# A nanobody against SCIN-D

Our target was SCIN-D from Staphylococcus aureus: GSTGSSKSETTSHTYQHQALVDQLHELIANTDLNKLSYLNLDAFQKRDILAAHYIAKSAIRTKNLDQMTKAKQRLESIYNSISNPLHSQNN

We started from this nanobody: DVQLQASGGGSVQAGGSLRLSCVASQNISRFLSMGWYRQVPGSQRERVALISAERTDYAGSVEGRFTISRDNAKNSIYLQMNNLKPEDSAVYYCRAIGRRAYWGQGTQVTVSS

The site was largely helical. On the target, Phe44 offered an aromatic ring, Arg47, Asp48 and Arg74 offered charges, and Ile78 and Ile82 formed a nonpolar patch near Gln45. Numbering runs sequentially along each chain, without an antibody scheme. Every structure, gain and loss you will meet here was computed rather than measured.

## The helical face and its edge

We began in CDR1 with R30L/L32D. The binder's Arg30 grazed target Asn80 and Ser81, while its Leu32 lay against Gln45, Ile78 and Ile82. This candidate's predicted hold on the target was far weaker, with no reliable binding position. A charge facing two isoleucines was a plausible cause, though the changes were not separated.

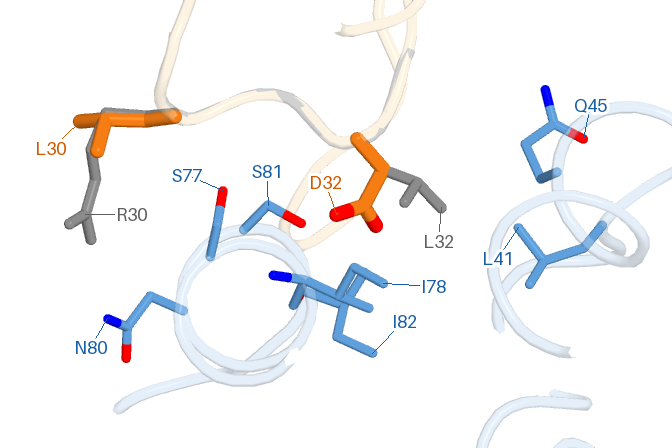
R30L/L32D overlaid on the earlier pose near target Gln45, Ile78 and Ile82, with old side chains gray, new ones orange and target residues blue. These views use one predicted model apiece and draw its polar contacts as dashes; the description keeps to bonds found in a majority of the models.

Next came S52Y/R55Y in CDR2. Both original residues touched target Phe44 and bonded to Asp48, Ser52 by a hydrogen bond and Arg55 by a salt bridge. The modelled interaction suffered badly, and no convincing complex emerged. Two bulky rings may have crowded this polar spot.

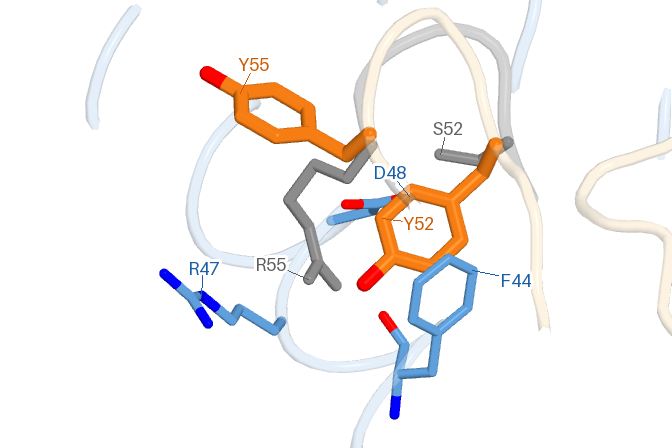
S52Y/R55Y overlaid on the earlier pose beside target Phe44, Arg47 and Asp48.

R55Q changed only the arginine, which also hydrogen-bonded to the target's Phe44 backbone and sat near the like charge of its Arg47. Our screen predicted much weaker binding and could not place the nanobody with confidence. This lead apparently relied on the salt bridge to Asp48.

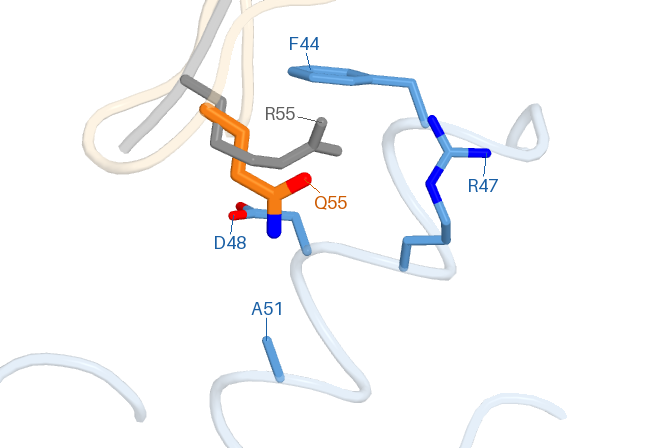
R55Q with target Phe44, Arg47, Asp48 and Ala51.

In CDR3, G98I replaced a glycine that brushed target Leu39, Ser81 and Ile82. The thing to know is that it sharply weakened the predicted interaction, leaving the docking uncertain. Perhaps there was no room for a side chain, or the loop needed glycine's flexibility.

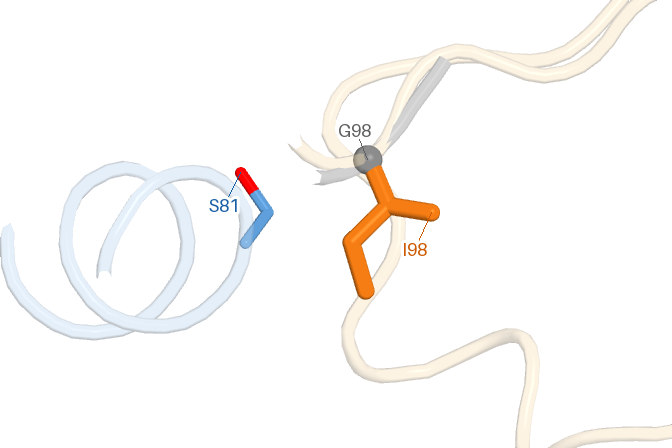
G98I beside target Ser81.

E54M/R55T removed two salt bridges, from binder Glu54 to target Arg74 and from binder Arg55 to target Asp48. The computed hold was far weaker, with no dependable pose. Losing both charge pairs together may have left CDR2 poorly anchored.

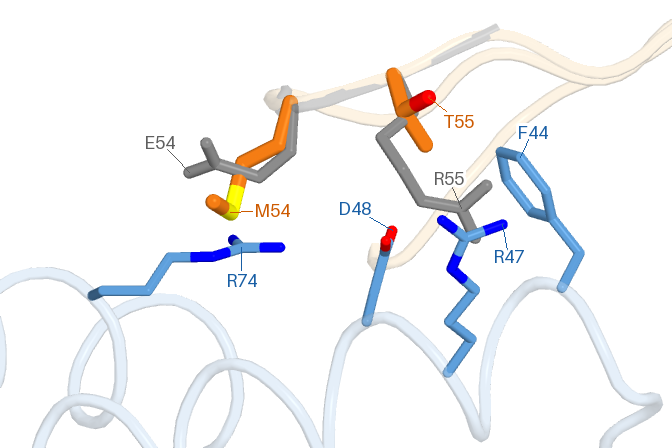
E54M/R55T overlaid on the earlier pose near target Phe44, Asp48 and Arg74.

G98Q put a polar side chain on the glycine near target Ser81. The predicted interaction suffered heavily, and the placement was again unreliable. With both isoleucine and glutamine disfavored, space or backbone shape seemed to matter more than polarity.

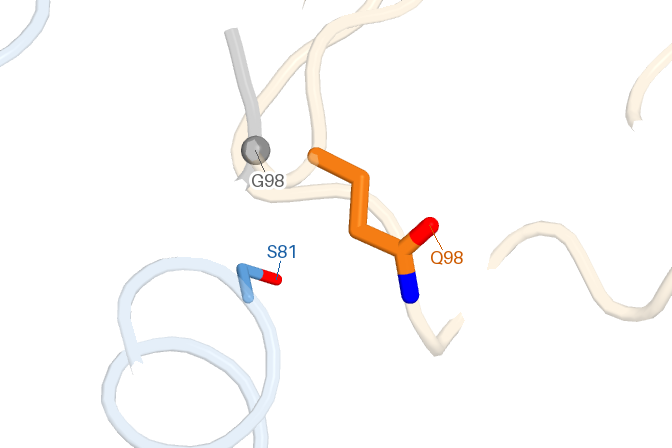
G98Q beside target Ser81.

L32I/D57E made two conservative swaps, at the leucine facing the target's isoleucines and at an aspartate touching its Phe44. Binding was predicted to weaken greatly, and no trustworthy arrangement appeared. The contacts did not explain so large an effect.

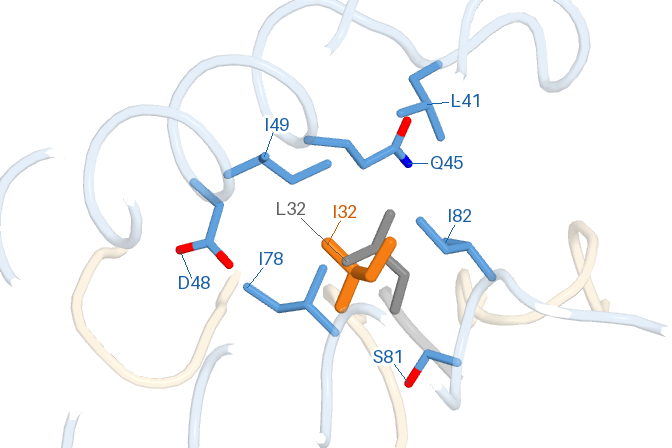
L32I among target Leu41, Gln45, Ile49, Ile78 and Ile82.

## Around target Arg74 and Phe44

E54W replaced the glutamate that leaned against target Arg74 and formed a salt bridge with it. This change strengthened the predicted interaction, and the candidate became the current lead. Trp54 lay against target Asp48, Arg74 and Ile78. A broad ring can cover nonpolar surface and lie along an arginine, which probably repaid the lost charge pair.

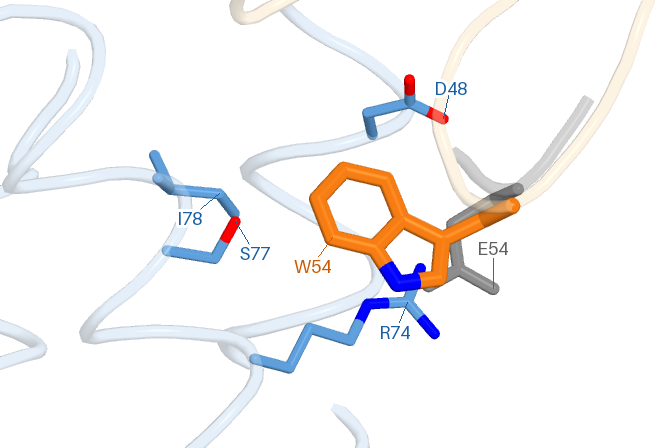
E54W with target Asp48, Arg74, Ser77 and Ile78.

L50V/I97N altered the binder's Leu50, against target Phe44, and its Ile97, against Gln45. The modelled hold was weaker, so we kept the current lead. Val50 still touched Phe44, Asn97 hydrogen-bonded to Gln45, and binder Arg95 gained a salt bridge to target Asp42. However, binder Ser33 lost its own bond to Gln45, so the new polar contacts may have been a poor trade.

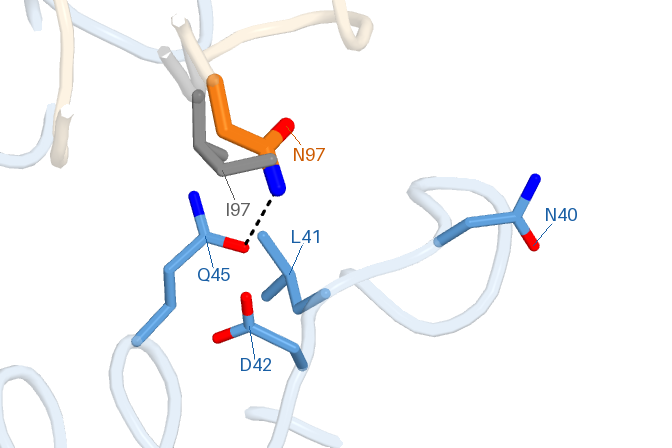
I97N with target Asn40, Leu41, Asp42 and Gln45.

L50A/R55Q shortened that leucine further and replaced the arginine bridging to target Asp48. The predicted interaction benefited, and both changes were carried forward. Ala50 still met Phe44, while Gln55 kept the bond to its backbone and hydrogen-bonded to target Arg47 and Asp48. The binder's own Arg47, in the framework, gained contact with Phe44 and a salt bridge to target Asp42.

Remember that R55Q alone had fared very poorly. With Trp54 present and position 50 smaller, the binder may have settled differently, making relief from the like charge worth the lost bridge. Neither change could take the credit alone.

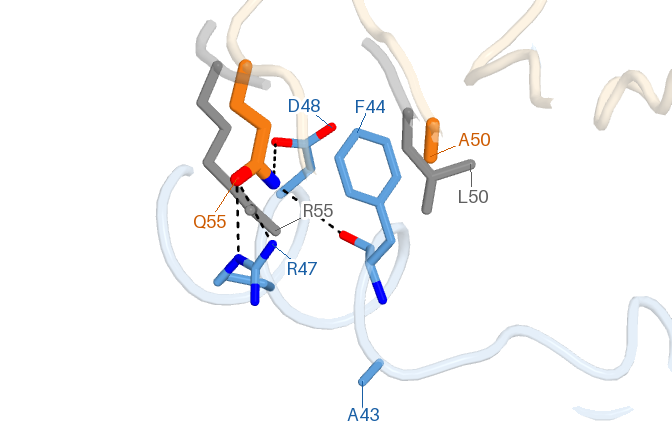
L50A/R55Q with target Ala43, Phe44, Arg47 and Asp48.

## Around target Gln45, Ile78 and Ser81

L32P returned to the leucine resting on target Gln45, Ile78 and Ile82. Our screen predicted far weaker binding, without a credible pose. Proline has less reach and restricts the backbone, and either could have pulled CDR1 off this patch.

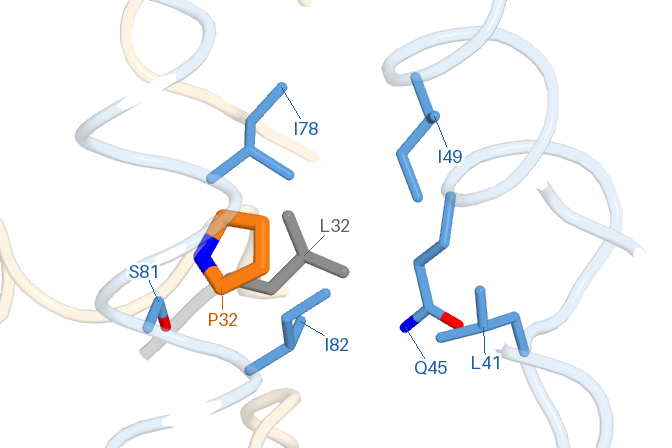
L32P among target Leu41, Gln45, Ile49, Ile78 and Ile82.

R30S/G98D changed two binder residues in light contact with target Ser81. The pair greatly weakened the computed interaction. Ser30 made a backbone hydrogen bond to Ser81 and Asp98 only grazed it, while binder Gln55 lost its bond to target Arg47 and its packing against Asp48. The result fitted a need for glycine at 98, although R30S may have contributed.

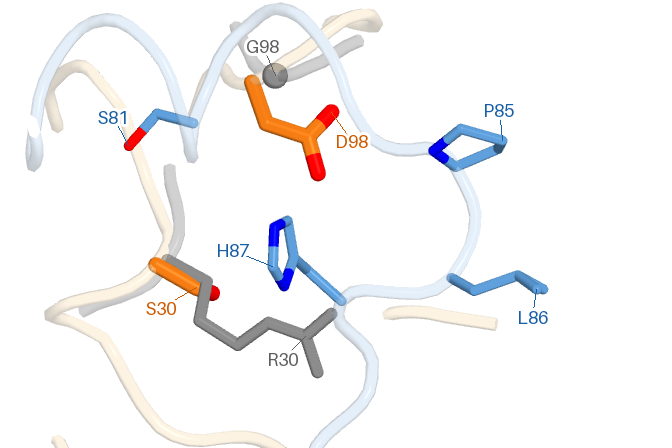
R30S/G98D near target Ser81, Pro85, Leu86 and His87.

L32W/I51T enlarged the leucine on the nonpolar patch and replaced an isoleucine that skimmed target Phe44. The predicted hold was stronger, making this the current lead. Trp32 kept leucine's contacts, reached target Leu41 and Ile49, and hydrogen-bonded to Asp48, while Thr51 remained peripheral. Binder Arg30 and Arg95 gained hydrogen bonds to target Ser81 and Leu39, though Gln55 lost its bonds to Arg47 and Asp48. Fuller coverage of the patch, which aspartate, isoleucine and proline could not offer, was the likely reason, but L32W was never tested alone.

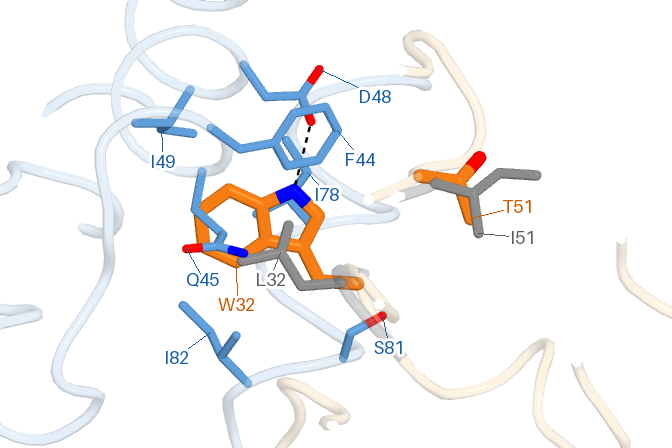
L32W/I51T with target Phe44, Gln45, Asp48, Ile49, Ile78 and Ile82.

## Around target Phe44 and Leu39

S52A/D57L changed two binder residues flanking target Phe44. Ser52 hydrogen-bonded to target Asp48, and Asp57 by now formed a salt bridge with target Arg47. The modelled interaction suffered severely, and the nanobody found no reliable position. Nonpolar replacements probably left those two charges without good partners.

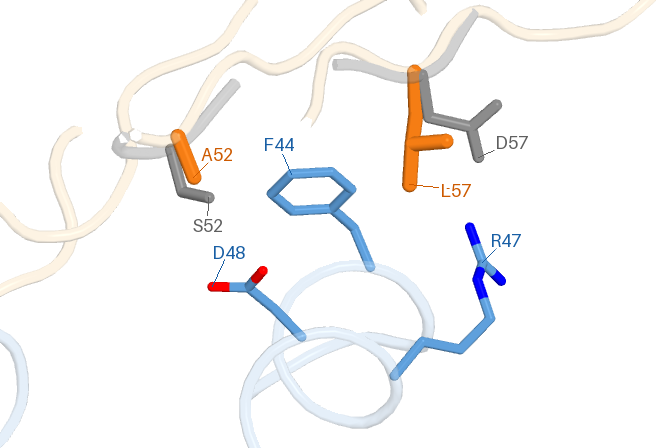
S52A/D57L overlaid on the earlier pose beside target Phe44, Arg47 and Asp48.

A50G/I97T trimmed the alanine against target Phe44 and the isoleucine that now lay across Leu39, Leu41 and Gln45. Binding was predicted to weaken markedly. Gly50 scarcely reached Phe44, and Thr97 kept Leu39 but lost Leu41. Both Thr97 and binder Arg95 hydrogen-bonded to Gln45, which apparently did not make up for the lost nonpolar contact.

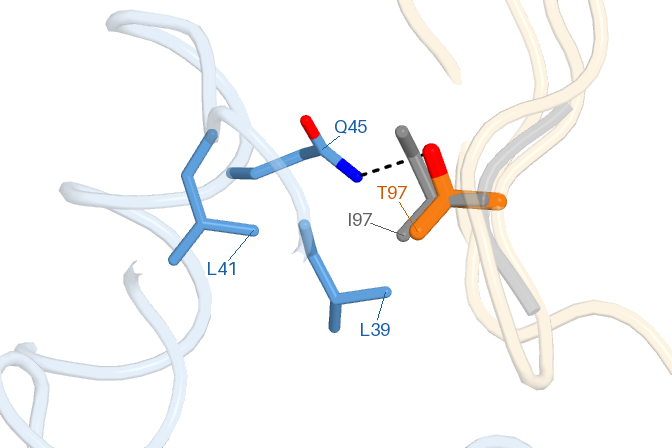
I97T with target Leu39, Leu41 and Gln45.

T51W/I97M replaced the threonine at the fringe of target Phe44 and the same isoleucine beside Leu39, Leu41 and Gln45. The pair greatly weakened the predicted interaction and left the pose in doubt. Tryptophan may have distorted CDR2, or flexible methionine may have fitted less snugly, and we could not tell which.

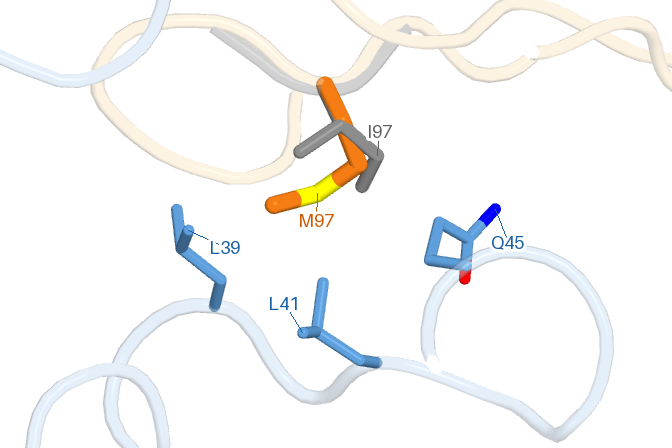
T51W/I97M overlaid on the earlier pose, showing I97M near target Leu39, Leu41 and Gln45.

## The whole interface

The best design carried L32W/L50A/I51T/E54W/R55Q. It was predicted to bind far better than the starting nanobody, with a confidently modelled interface.

Its sequence was: DVQLQASGGGSVQAGGSLRLSCVASQNISRFWSMGWYRQVPGSQRERVAATSAWQTDYAGSVEGRFTISRDNAKNSIYLQMNNLKPEDSAVYYCRAIGRRAYWGQGTQVTVSS

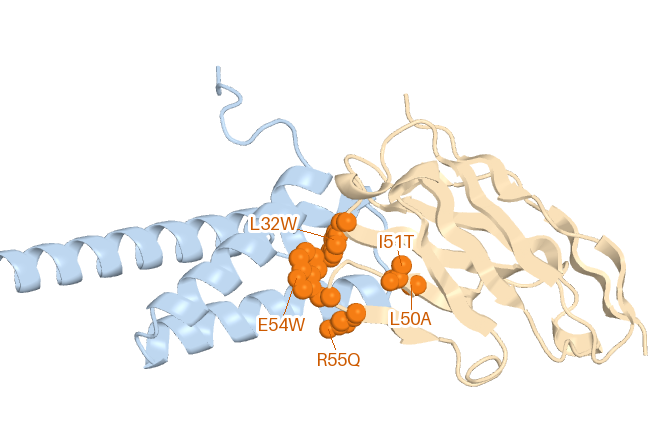
The final complex, with the target pale blue, the binder pale orange and the changed side chains as orange spheres.

So what did this target want? The predictions favored large aromatics at two binder positions: Trp32 across target Leu41, Gln45, Ile49, Ile78 and Ile82, and Trp54 against Arg74, Ser77 and Ile78. Around target Phe44 they favored compact residues, with Ala50 touching the ring and Ser52 and Asp57 partnering target Asp48 and Arg47. Glutamine suited position 55 only alongside Ala50 and Trp54.

In CDR3, they favored nonpolar Ile97 against target Leu39 and Leu41, followed by Gly98. Polar contacts completed the modelled interface, with binder Tyr37, Arg47 and Arg95 gathered around target Asp42, and binder Arg30 and Arg99 bonding to Ser81 through their backbones.

The predictions argued against any of the side chains tried at 98, and against aspartate, isoleucine or proline at 32. They also disfavored stripping the polar groups from 52 and 57, or trading nonpolar contact at 97 for a hydrogen bond. Much of that evidence came from paired changes, so it applied most firmly to the combinations tested.